Substitutions in a nanobody against a Thermoprotei aminotransferase

The target is an aminotransferase class I/class II large domain-containing protein from Thermoprotei: MRYIREVVEVYRQRRDVAVSALRKYVPEARFVTPSGSMFVFVDLARYVQDGESFARELLERHNVAVVPGSYFSDVYKAAVRVSFVTETPQRIEEGIKRIGQATGSK

The starting nanobody, numbered sequentially like the target: QVQLQESGGGLVQAGGSLRLSCAAAGRTDSTYSMGWFRQAPGKEREFVGTMNRRGGSTYYADSVKGRFIISRDNAKNTVYLQMNSLKPEDTAVYYCAASERYLLRPDTANYWGQGTQVTVSS

All structures and binding outcomes here are computed predictions, not measurements.

The starting design, our first parent, has no reliable pose, so its contacts are unknown. Does T to Y at position 50, in CDR2, make it bind more tightly or more loosely?

Result: More loosely, by prediction. The variant also lacks a reliable pose, and the parent stays.

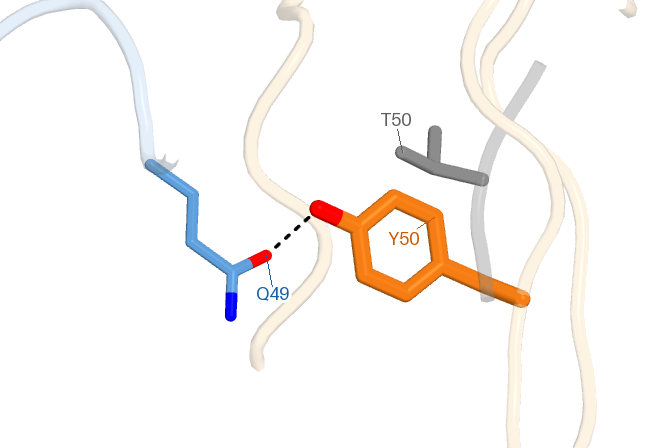
T to Y at position 50 near target Q49, with the old side chain gray, the new orange and target residues blue. In every panel, a dashed line is a polar contact in that particular model; the description keeps to bonds found in a majority of the models.

How do Y to R at position 32 (CDR1) and Y to F at position 102 (CDR3) together affect recognition?

Result: Predicted recognition suffers. No dependable pose emerges, and neither substitution can be singled out.

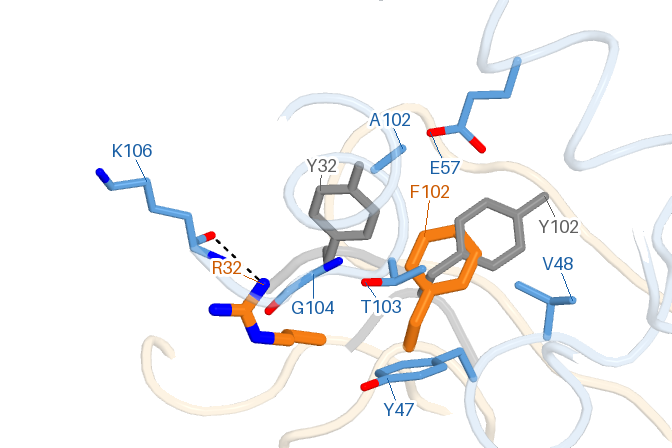
Y to R at 32 and Y to F at 102, with target V48, E57 and T103.

What does L to N at position 103, in CDR3, do to the bound state?

Result: The modelled bound state is destabilised. Asparagine is more polar than leucine, but without a pose the cause stays open.

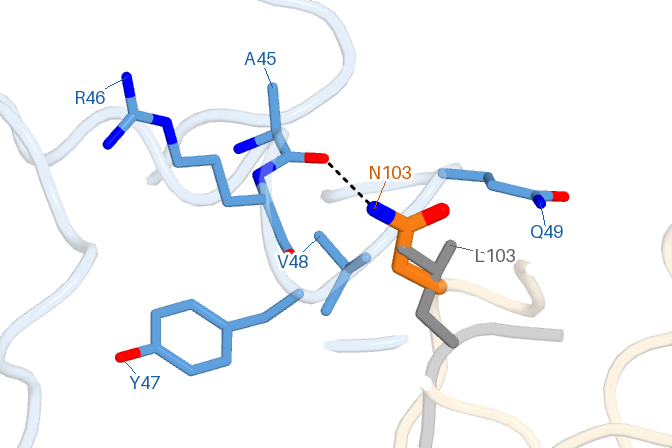
L to N at 103, with target Y47, V48 and Q49.

Would you expect G to D at position 55, in CDR2, to loosen the binder's hold?

Result: Yes, the predicted hold loosens. The variant adds a negative charge, and its placement remains uncertain.

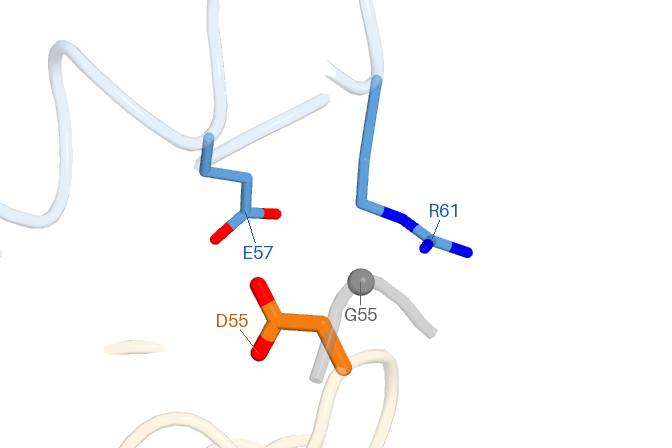
G to D at 55, with target E57 and R61.

Is binding tighter or looser with S to K at position 57 (CDR2) and Y to M at position 102?

Result: Looser, in the prediction. Again there are no trustworthy contacts to explain it, and the starting design remains the parent.

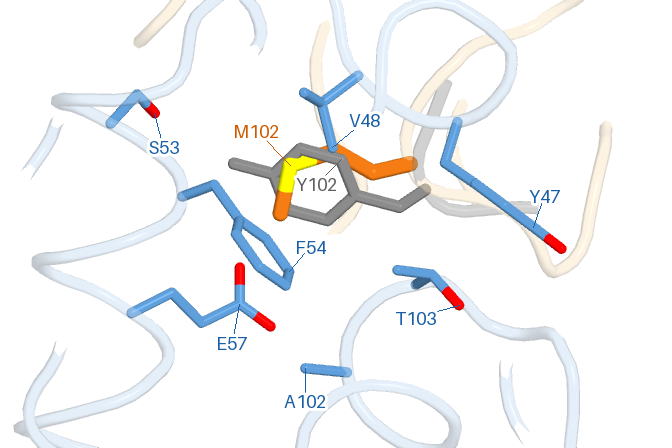
Y to M at 102, with target V48, F54 and E57.

How does G to S at position 55 affect recognition?

Result: Predicted recognition improves greatly, and this variant becomes the parent. A credible pose appears, with S55 hydrogen bonding to target E57 and resting against R61. A neutral hydroxyl probably suits E57, whereas the earlier aspartate may be repelled by it.

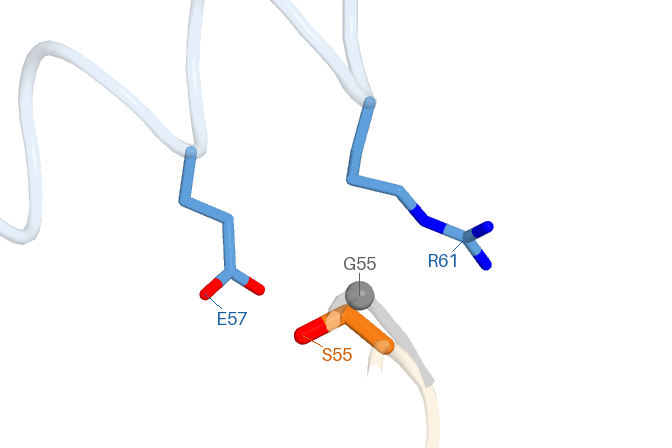
G to S at 55, with target E57 and R61.

The binder's L104, in CDR3, makes a backbone hydrogen bond with target Q49. What does L to F at position 104 do to the bound state?

Result: It is strongly destabilised in the model, and the pose becomes unreliable. The bulkier ring may disturb the loop that presents this backbone.

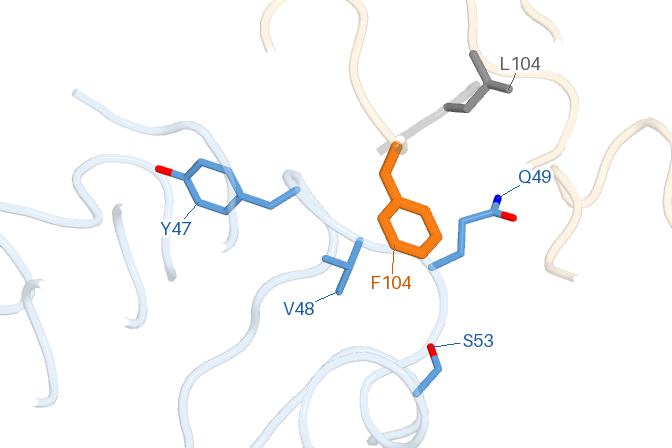
L to F at 104, with target Q49 and S53.

In CDR3, R105 hydrogen bonds to the backbone of target A45, while D107 has no consistent contact. Would R to T at position 105 with D to V at position 107 loosen the hold?

Result: Yes, the predicted hold loosens greatly, with no clear pose left. Threonine may be too short to reach A45, though either substitution could be responsible.

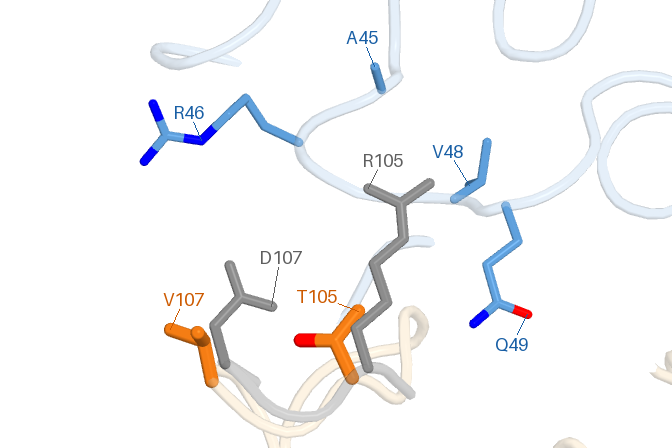
R to T at 105 and D to V at 107, with target A45 and R46.

The binder's Y32 hydrogen bonds to the backbone of target A102 and lies against G104. Does Y to R at position 32 alone give tighter or looser binding?

Result: Much looser binding is predicted, without a dependable pose. Flexible, charged arginine probably cannot replace a flat ring lying along the target's backbone.

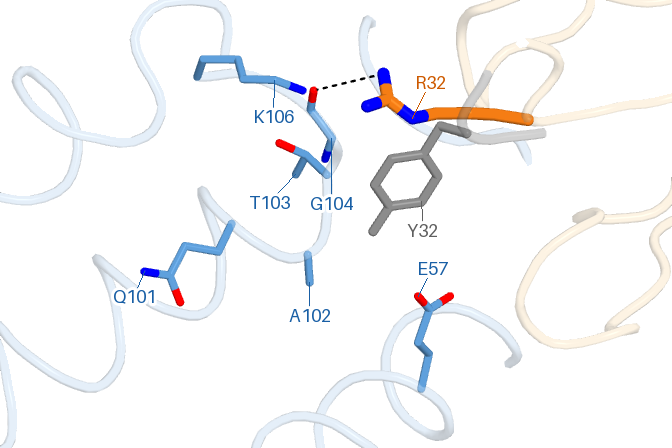
Y to R at 32, with target A102, T103 and G104.

The binder's L103 nestles against target Y47, V48 and Q49, with a hydrogen bond between its backbone and that of Y47. How does L to V at position 103 affect recognition?

Result: Predicted recognition suffers badly, and the pose is no longer credible. Valine is also hydrophobic, so leucine's reach and shape probably matter too.

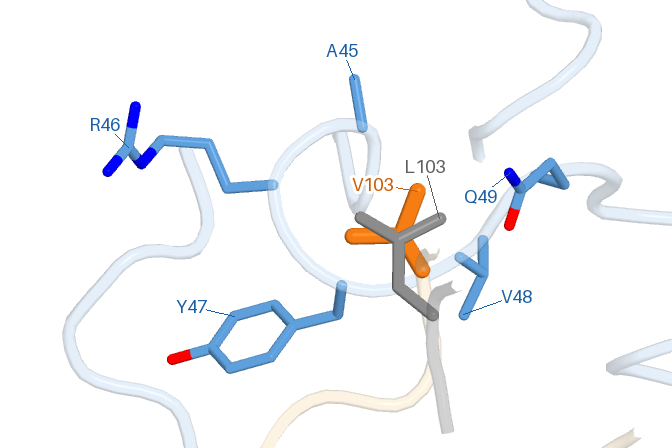
L to V at 103, with target Y47, V48 and Q49.

The parent's Y32 still meets target A102 and G104, and its D107 has no lasting contact. What do Y to I at position 32 and D to L at position 107 do to the bound state?

Result: The computed bound state is destabilised. I32 only grazes target A102, T103 and G104, L107 finds no steady partner, and binder R105 loses its bond to A45. Losing the tyrosine is a plausible cause, but this pair does not isolate it.

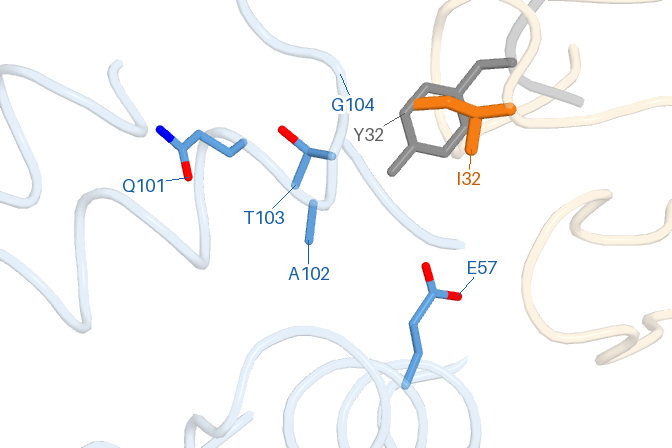
Y to I at 32, with target A102, T103 and G104.

In CDR2, N52 hydrogen bonds to target E57, while the binder's L103 sits against target Y47 to Q49. Would N to T at position 52 with L to F at position 103 loosen the hold?

Result: Yes, sharply, according to the prediction, and no reliable pose remains. Threonine may miss E57, or phenylalanine may crowd its site.

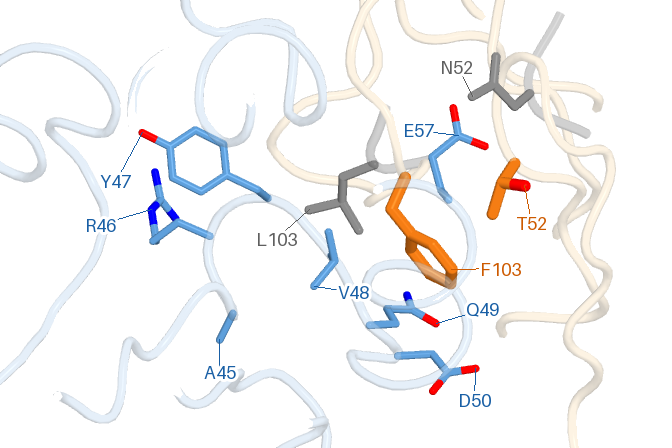
N to T at 52 and L to F at 103, with target Y47, Q49 and E57.

Y59, in CDR2, rests on target Q49 and D50 and hydrogen bonds to K77. Is binding tighter or looser with Y to N at position 59?

Result: Far looser, by prediction, with the pose now uncertain. Asparagine likely lacks both the ring's packing surface and the length to reach K77.

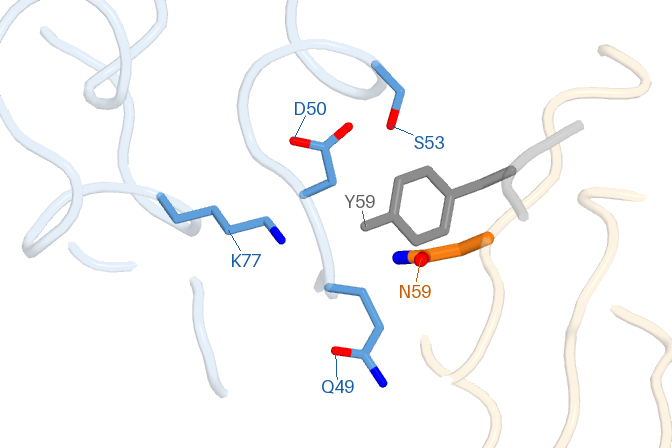
Y to N at 59, with target Q49, D50 and K77.

The parent retains N52 and its bond to target E57. How does N to R at position 52 affect recognition?

Result: Predicted recognition improves, making this the new parent. R52 forms a salt bridge with target D50 and hydrogen bonds to Q49 and S53. This long, positive side chain apparently outweighs the loss of binder Y32's packing on G104, L104's bond to Q49 and R105's bond to A45.

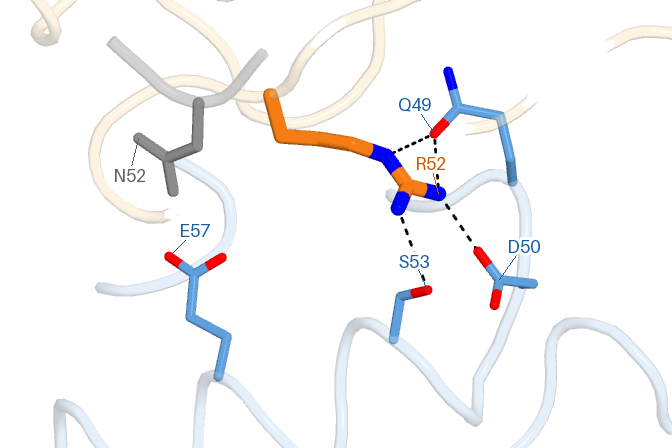
N to R at 52, with target Q49, D50, S53 and E57.

In CDR2, R54 leans on target R61 and bonds to it through the backbone; in CDR3, E100 just brushes target G104. What do R to N at position 54 and E to D at position 100 do to the bound state?

Result: The modelled bound state is stabilised, and both carry forward. N54 still leans on R61, without the hydrogen bond, and D100 forms a salt bridge with target K106. The bridge, reduced repulsion from R61, or both may help.

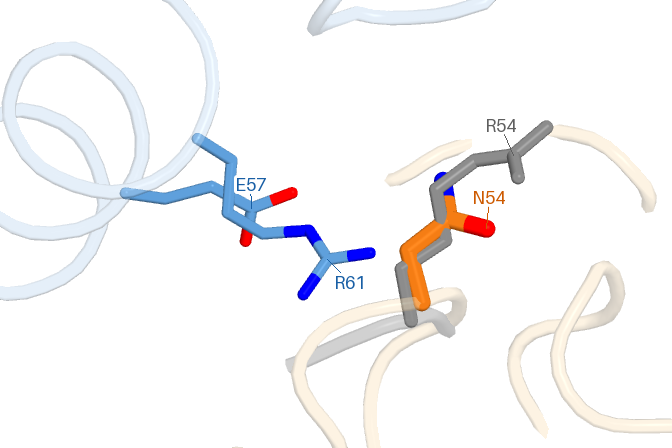
R to N at 54, with target E57 and R61.

The binder's Y102 sits against target V48, F54, E57 and T103, with a backbone-to-backbone hydrogen bond to T103. Would Y to F at position 102 alone loosen the hold?

Result: Yes, the predicted hold loosens greatly. F102 keeps those contacts and adds target S53, although binder S55 loses its bond to E57. The hydroxyl seems important, but the contacts do not show why.

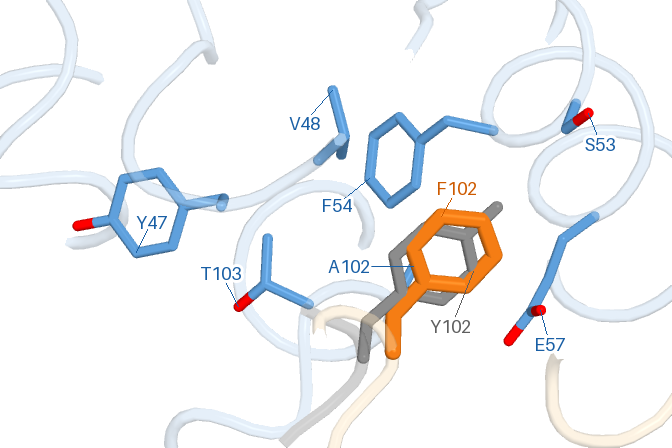
Y to F at 102, with target V48, F54, E57 and T103.

The binder's L103 now lies along target R46 to Q49, and L104 scarcely meets Q49. Is binding tighter or looser with L to R at position 103 and L to S at position 104?

Result: Much looser binding is expected, and no convincing pose survives. A positive charge may be unwelcome beside R46, but the serine could also contribute.

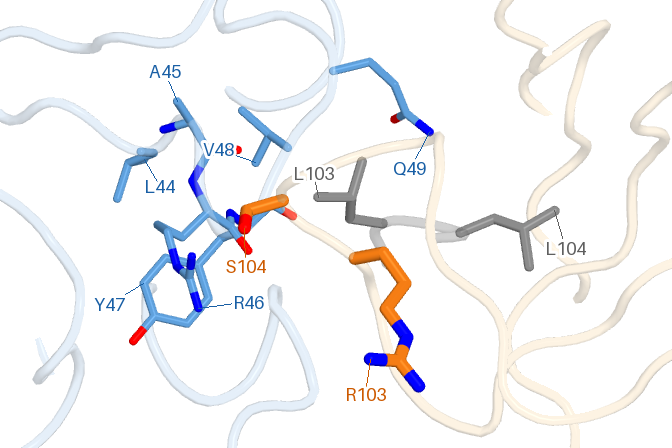
L to R at 103 and L to S at 104, overlaid on the parent's pose, with target R46 to Q49.

T31, in CDR1, has no persistent target contact. How does T to I at position 31 affect recognition?

Result: Predicted recognition suffers badly, although I31 makes no lasting contact either. Binder Y32 regains target A102 and G104, and S55 regains R61, but R52 loses its bonds to Q49 and S53. The effect seems indirect, perhaps a shift in the pose.

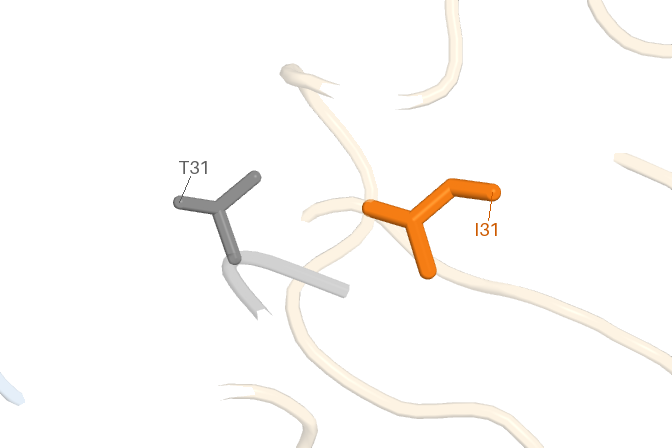
T to I at 31, with the parent overlaid on the variant's pose and no target residue near enough to draw.

The binder's N54 rests on target R61, and S55 hydrogen bonds to E57. What do N to G at position 54 and S to L at position 55 do to the bound state?

Result: The predicted bound state is stabilised, and both are kept. G54 only skims E57 and R61, while L55 packs against target R56, E57, E60 and R61 and bonds to E57 through its backbone. Leucine probably covers the carbon stems of these charged residues, and glycine may help the loop turn; their contributions are not separated.

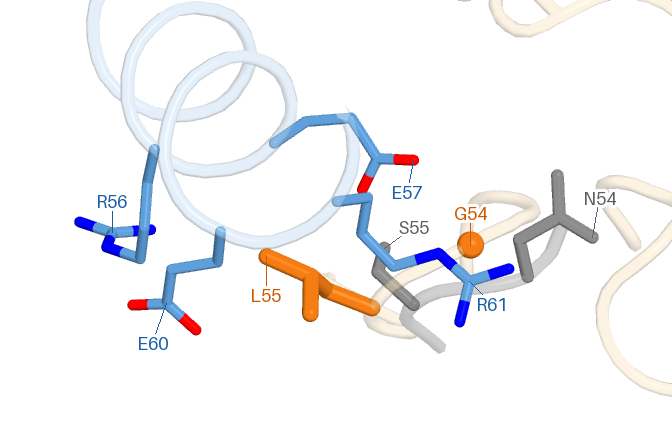
N to G at 54 and S to L at 55, with target R56, E57, E60 and R61.

This variant, carrying R52, G54, L55 and D100, is the best overall, with a confidently modelled interface and far better predicted binding than the start: QVQLQESGGGLVQAGGSLRLSCAAAGRTDSTYSMGWFRQAPGKEREFVGTMRRGLGSTYYADSVKGRFIISRDNAKNTVYLQMNSLKPEDTAVYYCAASDRYLLRPDTANYWGQGTQVTVSS

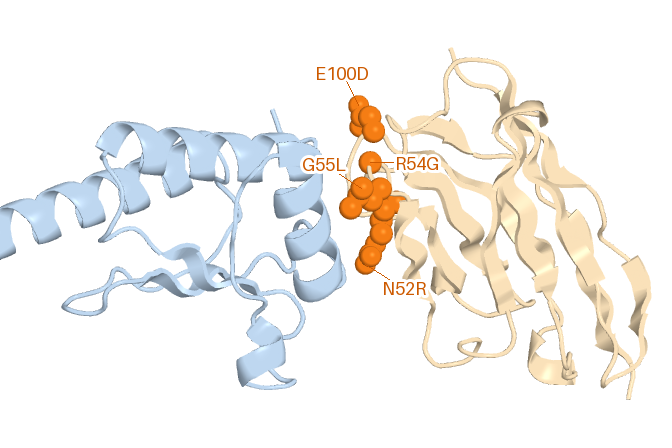
The final complex, with the target pale blue, the binder pale orange and side chains that differ from the start as orange spheres.

The predictions favor a binder anchored at five positions. In CDR2, they favor a long, positive arginine at 52 for target Q49, D50 and S53, and tyrosine at 59 for target Q49, D50 and K77. At 55 they favor an uncharged residue against the target's E57 and R61: serine serves, and leucine paired with G54 fares better. In CDR3, they favor tyrosine, hydroxyl included, at 102 against target V48, F54, E57 and T103, and leucine at 103 along target Y47 to Q49.

They disfavor aspartate at 55, asparagine at 59, phenylalanine at 102 and a shorter or polar residue at 103. They also favor leaving the binder's T31, Y32 and L104 alone, since even residues with little direct contact may support the pose.